Scientist: The target is a glyoxalase from Actinomycetes, possibly a single domain of it: MTTLYVLDIPEFDDLVRVARDTGYGIRSAGDYVEVTADGPLVLARDAVGARPAIWFAALTGGYSGRLVHLDEDELCLDEG

The starting nanobody, numbered sequentially along its chain, is: QVQLQESGGGLVQAGGSLRLSCAASGTIFRITNTGWYRQAPGKEREFVATILENGATYYADSVKGRFTISRDNAKNTVYLQMNSLKPEDTAVYYCAVAAGRYGAPGYYYSYWGQGTQVTVSS

Predicted starting complex, target first:
Amino acid sequence: MTTLYVLDIPEFDDLVRVARDTGYGIRSAGDYVEVTADGPLVLARDAVGARPAIWFAALTGGYSGRLVHLDEDELCLDEG
Amino acid sequence: QVQLQESGGGLVQAGGSLRLSCAASGTIFRITNTGWYRQAPGKEREFVATILENGATYYADSVKGRFTISRDNAKNTVYLQMNSLKPEDTAVYYCAVAAGRYGAPGYYYSYWGQGTQVTVSS
């Protein structure tokens, strides 16, 4: 299971929405939204529509799994 | 365990400058990014700036051109140089880092400082 912990601030709302629409598990946990995948967790920047500053800040909440990459196009975590 | 300590806050007149520091201590293993966030009374916490492991930097539009994030890897310290300060910059400033821990490969945890108050007077 792969988990991304997204800081619950307005700047990340579109990321959470896209994660939910993709079918990942979504759970609020205090100051964070937990995004969970059974397997790889992949988000496309163009789907999220995030400006670069917000996109590259997305990992600040932490994660469980292996960061495969975060670039201008895609965030990819897997189980390692 | 990672502990973060912010410092450098205080009271300053509009147009002035402050430099915040975020010093990390403890058993640190690979930091993926460090960011600054701020929260004014009655408002939600908002993004200010981030610096990635590879050194790339990004800023909120409201601070771009006035604030500079930088890092000293030898000291495990990240700085936020704040110039041309405005009353609207008044907030508690928090640093946050996503970092791995020894003994838990593949896991990256978020660590936050307790915050430092910045007050900008007219």

Colleague: Every structure and outcome here is a prediction, with no binding measurements behind it.

Scientist: The first step combines L52S, G106E and Y109I. The binder's Leu52, in CDR2, rests against target Phe56. In CDR3, Gly106 makes a backbone hydrogen bond with target Gly65, and Tyr109 has no steady contact. What happens?

Colleague: The variant underperforms badly in silico, with no reliable bound arrangement. Serine may offer Phe56 too little nonpolar surface, but the three effects can't be separated. The starting design remains the baseline.

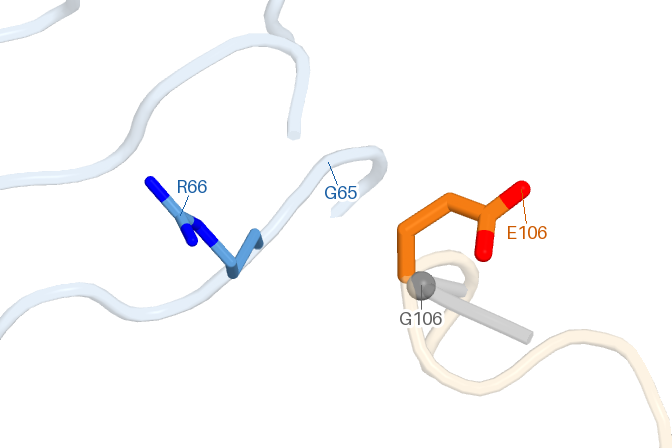
G106E near target Gly65 and Arg66, with the old side chain gray, the new one orange and target residues blue. Here and below, any dashes link polar atoms that lie close in one sampled model; the discussion ignores those that don't recur across predictions.

Scientist: What about N33Q with G106S? Asn33, in CDR1, hydrogen-bonds to target Thr60, and Gly106 pairs with Gly65.

Colleague: They are predicted to boost binding and enter the baseline. Gln33 keeps the Thr60 bond, adds bonds to the backbone of target Phe56, Leu59 and Thr60, and touches Ala57 and Thr60. Ser106 preserves the pairing, while binder Ser110 loses its bond to Thr60's backbone. Glutamine's longer reach may explain the gain, though it isn't tested alone.

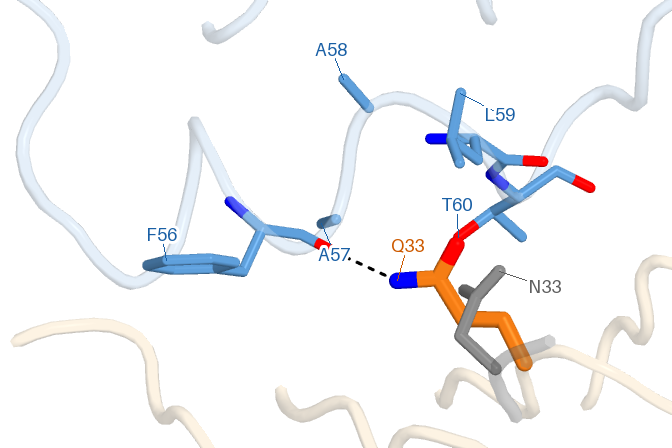
N33Q beside target residues Phe56 through Thr60.

Scientist: Next are T57A and Y108G. The binder's Thr57, in CDR2, has no lasting contact. Its Tyr108, in CDR3, lies against target Tyr63, and their backbones hydrogen-bond.

Colleague: This pair is predicted to be very harmful, and no dependable complex emerges. I suspect Y108G, which removes an interface side chain and makes the loop more flexible.

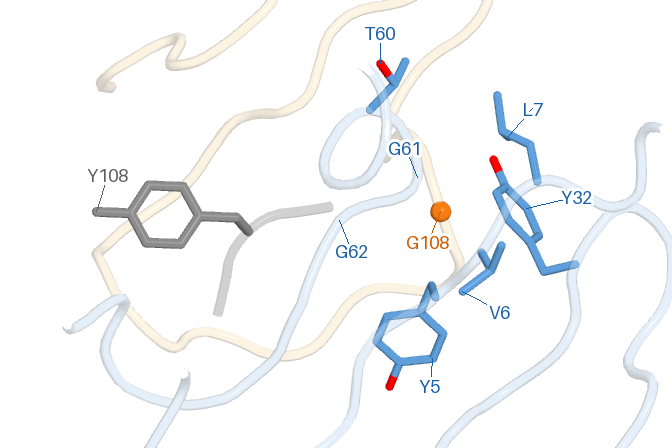
Y108G overlaid on the earlier design's pose, near target Leu7, Tyr32 and Thr60 through Gly62.

Scientist: And Q33L with A96L? Gln33 has that hydrogen-bond network, while Ala96, in CDR3, only grazes target Thr60.

Colleague: The design underperforms in silico, so neither is kept. Leu33 touches target Leu59 and Thr60, Leu96 touches Leu7 and Thr60, and binder Asp61 loses some contact with target Arg51. Lost hydrogen bonds or crowding around Thr60 could be responsible.

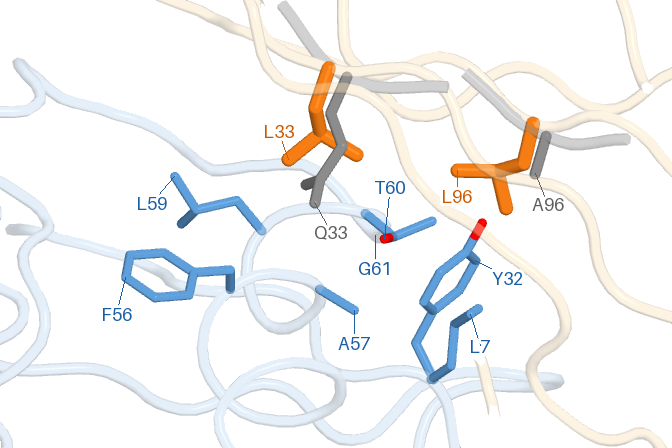
Q33L and A96L around target Leu7, Phe56, Leu59 and Thr60.

Scientist: What does Y108G do alone, taking away the ring that lies against target Tyr63?

Colleague: It is predicted to diminish binding sharply, again leaving no trustworthy pose, so it could account for the earlier loss without T57A. Glycine can still form backbone bonds, which suggests that the pairing needs a side chain's support.

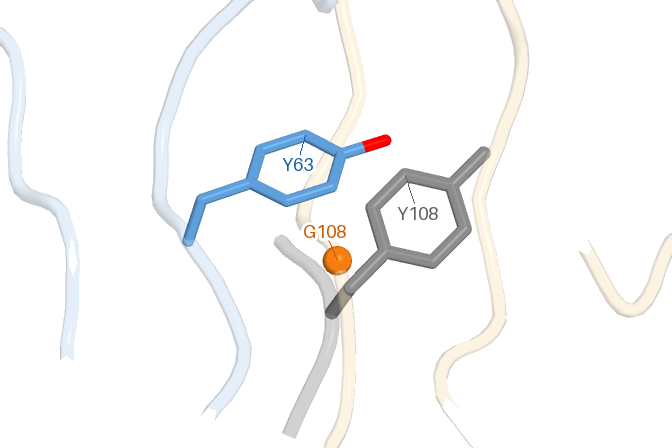
Y108G beside target Tyr63.

Scientist: Then L52F and S106P, where Leu52 meets target Phe56 and Ser106 pairs with target Gly65?

Colleague: Together they underperform severely in silico, and the binder finds no convincing placement. Proline lacks a backbone NH and restricts the loop's shape, which could disrupt the pairing. Phenylalanine might also be too bulky at 52.

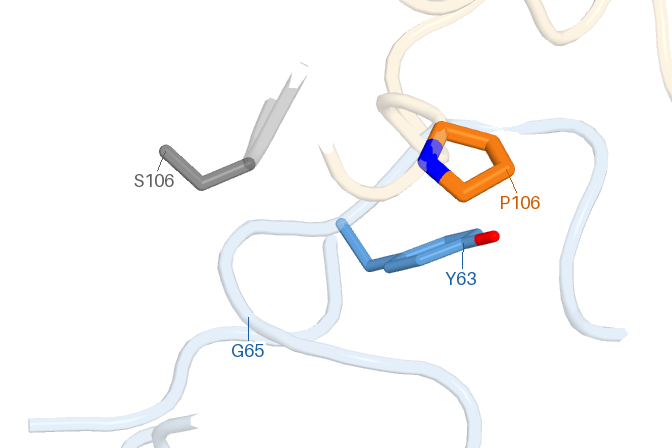
S106P overlaid on the earlier design's pose, with target Tyr63 and Gly65.

Scientist: How about Y58D and Y107Q? Tyr58, in CDR2, covers target Pro52, Ala53 and Phe56. Tyr107, in CDR3, touches target Ser64.

Colleague: They are predicted to be highly harmful, with no well-defined complex. A charged aspartate seems a poor match for that nonpolar helical patch, although losing the Tyr107 ring may contribute.

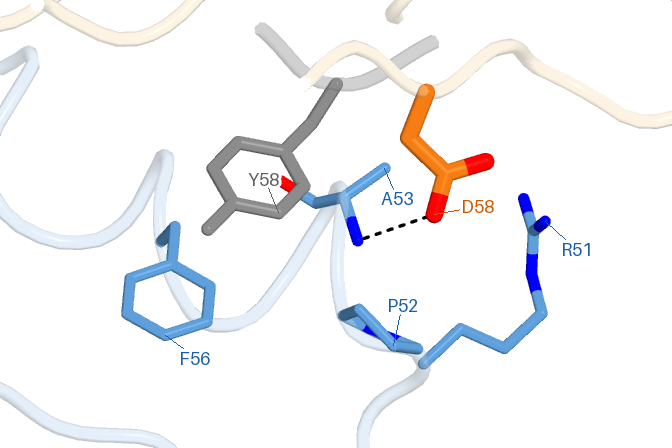
Y58D facing target Arg51, Pro52, Ala53 and Phe56.

Scientist: Now T34S, A98V and S106D. Thr34, in CDR1, has no steady contact, Ala98, in CDR3, touches target Thr60, and Ser106 pairs with Gly65.

Colleague: The trio is predicted to boost binding greatly and joins the baseline. Ser34 still has no steady partner, Val98 stays against Thr60, and Asp106 keeps the pairing while fitting more closely against Gly65. Binder Ser110 regains its bond to Thr60's backbone and framework Trp112 reaches Thr60, though Gln33 loses its Thr60 bonds and Ala57 contact. A snugger fit around Thr60 is plausible, but no single replacement can take the credit.

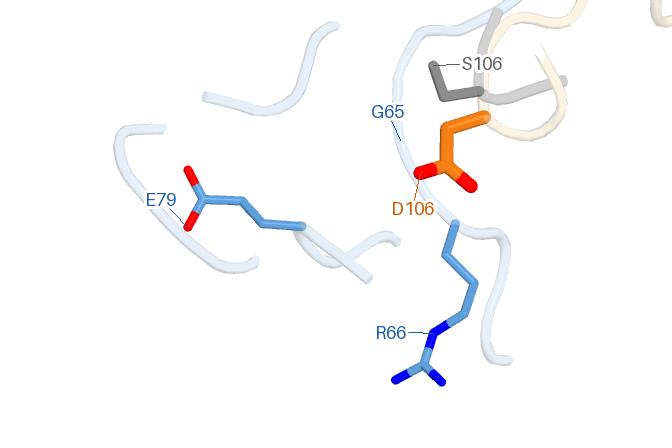
S106D near target Gly65, Arg66 and Glu79.

Scientist: What of L52P, Y107L and S110T? Leu52 touches target Phe56, and Tyr107 touches Ser64. Ser110, in CDR3, bonds to Thr60's backbone and sits against target Gly61.

Colleague: That combination underperforms the baseline in silico. Pro52 and Leu107 keep the same partners, and Thr110 bonds to the backbone of Thr60, Gly61 and Gly62. Binder Thr32 gains a bond to target Tyr63, and Gln33 adds contacts too. These gains don't explain the result; strain from proline or the branched threonine is one possibility.

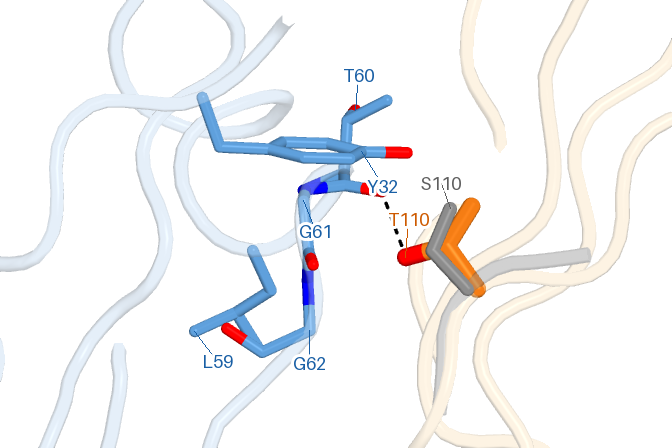
S110T with target Tyr32 and Leu59 through Gly62.

Scientist: Suppose L52P comes with V98P and S110N. The old residues touch target Phe56, Thr60, and the Thr60–Gly61 stretch, respectively.

Colleague: The set is predicted to diminish binding substantially. Pro52 still meets Phe56, Pro98 touches Thr60 and Gly62, and Asn110 bonds through its backbone to target Tyr32 and Gly61. Binder Tyr109 reaches target Tyr5, while Trp112 gains Asp31 but loses its Tyr32 bond and Thr60 contact. That suggests CDR3 has shifted unfavorably.

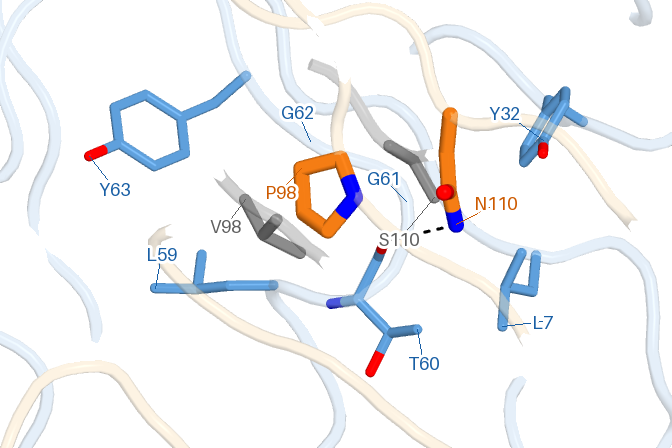
S110N and V98P near target Tyr32 and Thr60 through Tyr63.

Scientist: And S110N with Y58R? Ser110 sits by target Thr60 and Gly61, and Tyr58 covers Pro52, Ala53 and Phe56.

Colleague: This variant underperforms by a wide margin in silico, and its placement is uncertain. Arginine puts a charge on a nonpolar patch near the target's own Arg51, and asparagine may crowd the serine's site. Either could matter.

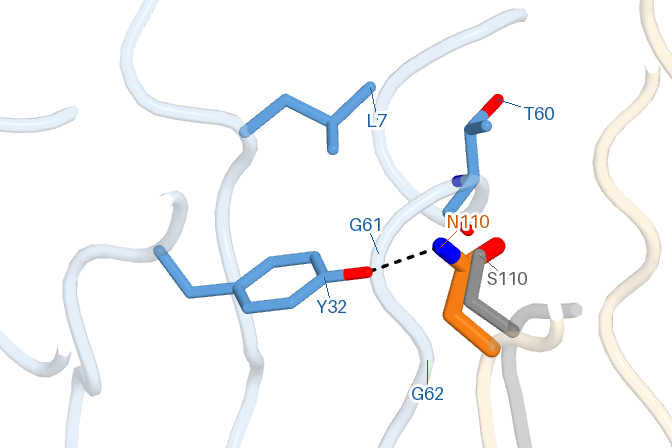
S110N near target Leu7, Tyr32, Thr60, Gly61 and Gly62.

Scientist: Take Y59Q, Y107F and S110E. The binder's Tyr59, in CDR2, just brushes target Ala53, Tyr107 touches Ser64, and Ser110 bonds to Thr60's backbone.

Colleague: They are predicted to be strongly harmful, and no reliable pose results. Glutamate is my main suspect, being long and charged where a small hydroxyl meets the target's backbone, but it isn't isolated.

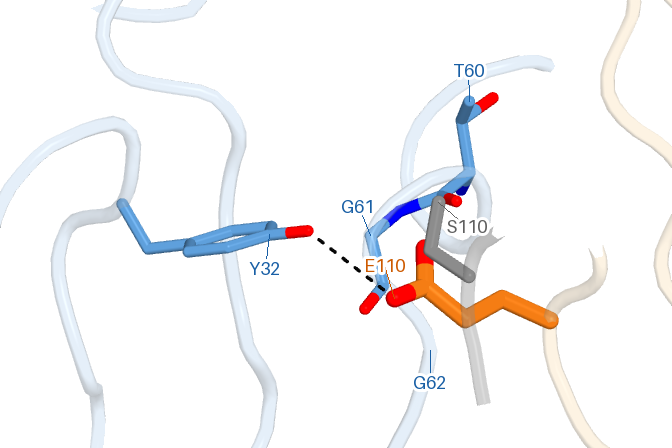
S110E beside target Tyr32, Thr60, Gly61 and Gly62.

Scientist: What about S110V alone, at that same spot against target Thr60 and Gly61?

Colleague: Predicted binding is drastically diminished, with no credible complex. Valine is branched and has no hydroxyl, so the site probably needs both small size and a hydrogen-bonding group. Threonine, which has the hydroxyl, at least retained a pose.

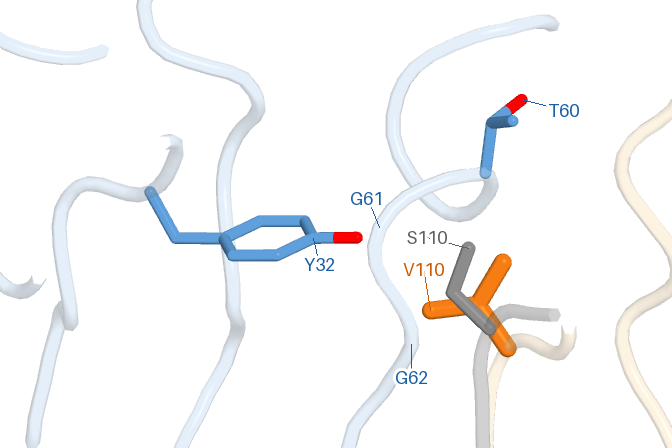
S110V beside target Tyr32, Thr60, Gly61 and Gly62.

Scientist: Next is D106L. Asp106 lies against target Gly65 and pairs with its backbone.

Colleague: Leucine outperforms aspartate in silico and goes into the baseline. It keeps both interactions and also touches target Arg66, probably along the nonpolar part of that residue. Removing a negative charge near target Glu79 may help as well.

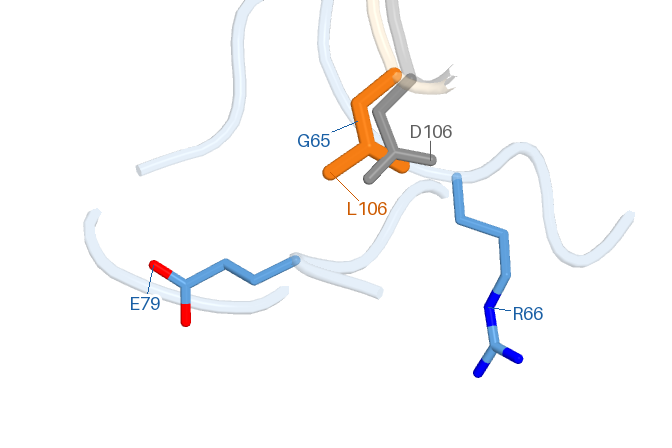
D106L with target Gly65, Arg66 and Glu79.

Scientist: How do Y58N and A96I fare? Tyr58 spans target Pro52, Ala53 and Phe56, while Ala96 hardly reaches Thr60.

Colleague: They are predicted to be harmful and are dropped. Asn58 keeps Ala53 and Phe56 but loses Pro52, Ile96 presses against Thr60, and Gln33 regains a bond to Thr60's backbone. Asparagine may cover the nonpolar patch poorly. Position 96 is suspect too, since both designs that enlarge it underperform.

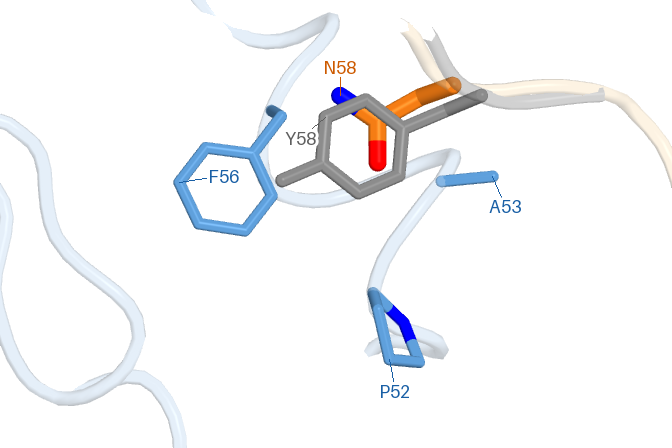
Y58N facing target Pro52, Ala53 and Phe56.

Scientist: Now Q33L with Y59R. In this baseline Gln33 bonds to the backbone of target Phe56, and Tyr59 only skims Ala53.

Colleague: The pair is predicted to be helpful, and both are carried forward. Leu33 nestles against target Ala57, Leu59 and Thr60, binder Val98 gains contact with Tyr63, and Arg59 remains peripheral. Q33L underperformed earlier, but it then came with A96L and displaced a richer hydrogen-bond network. Here nonpolar contact may be the better trade, though Arg59 could contribute.

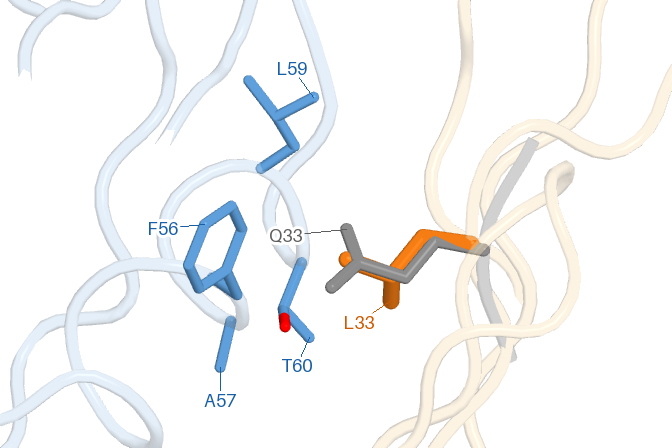
Q33L beside target Phe56, Ala57, Leu59 and Thr60.

Scientist: What about R59N and L106F? Arg59 grazes target Ala53, and Leu106 pairs with Gly65 while touching Gly65 and Arg66.

Colleague: These are predicted to be harmless but bring no clear gain, so the baseline stands. Asn59 is equally peripheral, and Phe106 keeps leucine's contacts and extends to target Gly80. Leucine may already cover the useful surface.

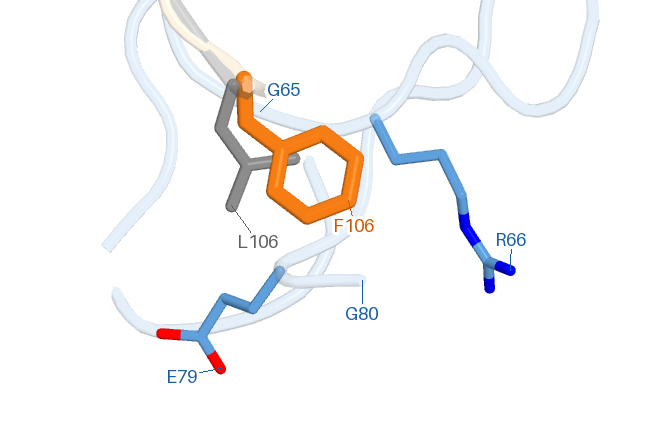
L106F near target Gly65, Arg66, Glu79 and Gly80.

Scientist: And Y108M, replacing the tyrosine that touches target Tyr63 and pairs with its backbone?

Colleague: It performs about level with the baseline in silico and isn't adopted. Met108 preserves both interactions, although Val98 loses its Tyr63 contact. Set beside the glycine result, this suggests the position needs a substantial side chain, which need not be aromatic.

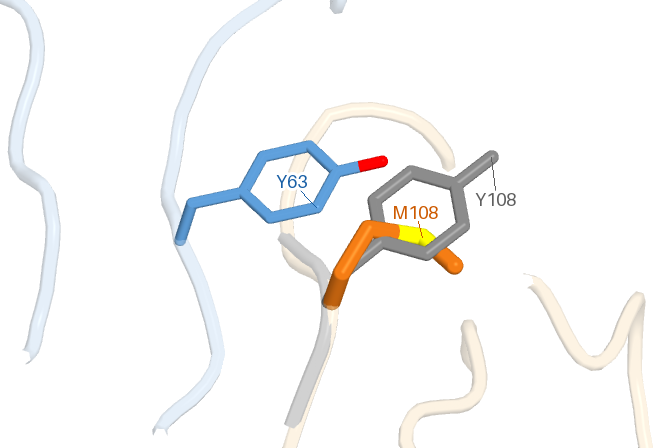
Y108M beside target Tyr63.

Scientist: What does Y58F do, removing the hydroxyl from the ring over target Pro52, Ala53 and Phe56?

Colleague: Predicted binding is essentially unchanged, and the baseline keeps tyrosine. Phe58 holds Ala53 and Phe56 while losing Pro52. The ring therefore seems to matter more than the hydroxyl or the Pro52 contact.

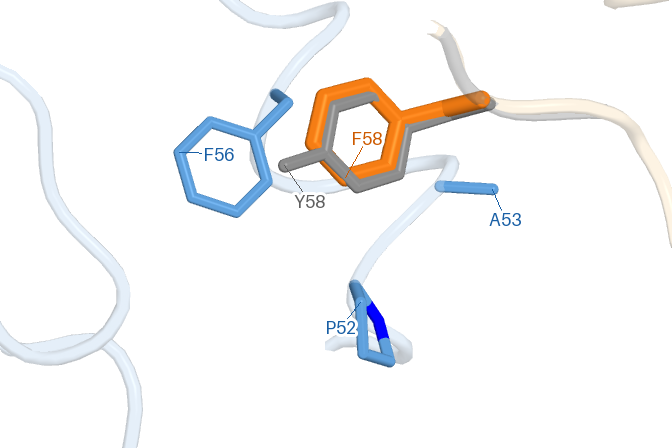
Y58F facing target Pro52, Ala53 and Phe56.

Scientist: Which design comes out best overall?

Colleague: The one carrying N33L, T34S, Y59R, A98V and G106L. It far outperforms the start in silico, with a confidently modelled interface: QVQLQESGGGLVQAGGSLRLSCAASGTIFRITLSGWYRQAPGKEREFVATILENGATYRADSVKGRFTISRDNAKNTVYLQMNSLKPEDTAVYYCAVVAGRYGAPLYYYSYWGQGTQVTVSS

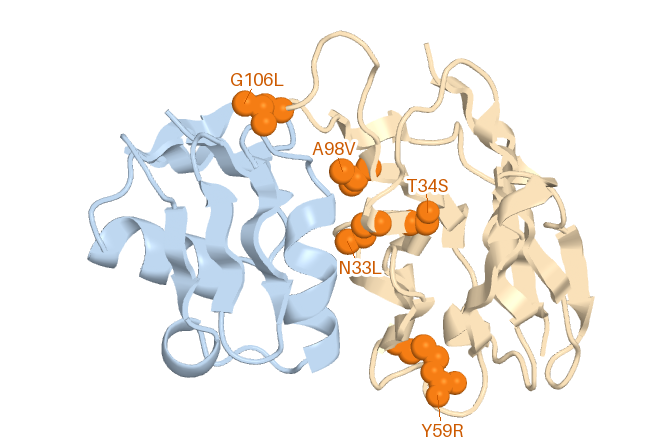
The final complex, with the target pale blue, the binder pale orange and side chains that differ from the start as orange spheres.

Scientist: So what does this target want from a binder?

Colleague: The predictions favor nonpolar cover for the target surface from Pro52 to Thr60: a ring at binder position 58, Leu52 against Phe56, and Leu33 with Val98 around Thr60. The framework contributes too, though no step varies it. Tyr37 and Trp112 meet target Leu7 and Thr60, Phe47 lies against Ala53, Ile54 and Ala57, and Asp61 forms a salt bridge with Arg51.

In CDR3, they favor backbone pairing with target Gly65 and Tyr63, supported by leucine or phenylalanine at 106 and tyrosine or methionine at 108, along with a small serine at 110 bonding to Thr60's backbone.

The clearest things to avoid are glycine at 108 and valine at 110. Evidence from combined replacements also argues, less firmly, against other residues at 110, charged or small polar ones at 58, bulk at 96, replacing Leu52, and prolines at 98 or 106.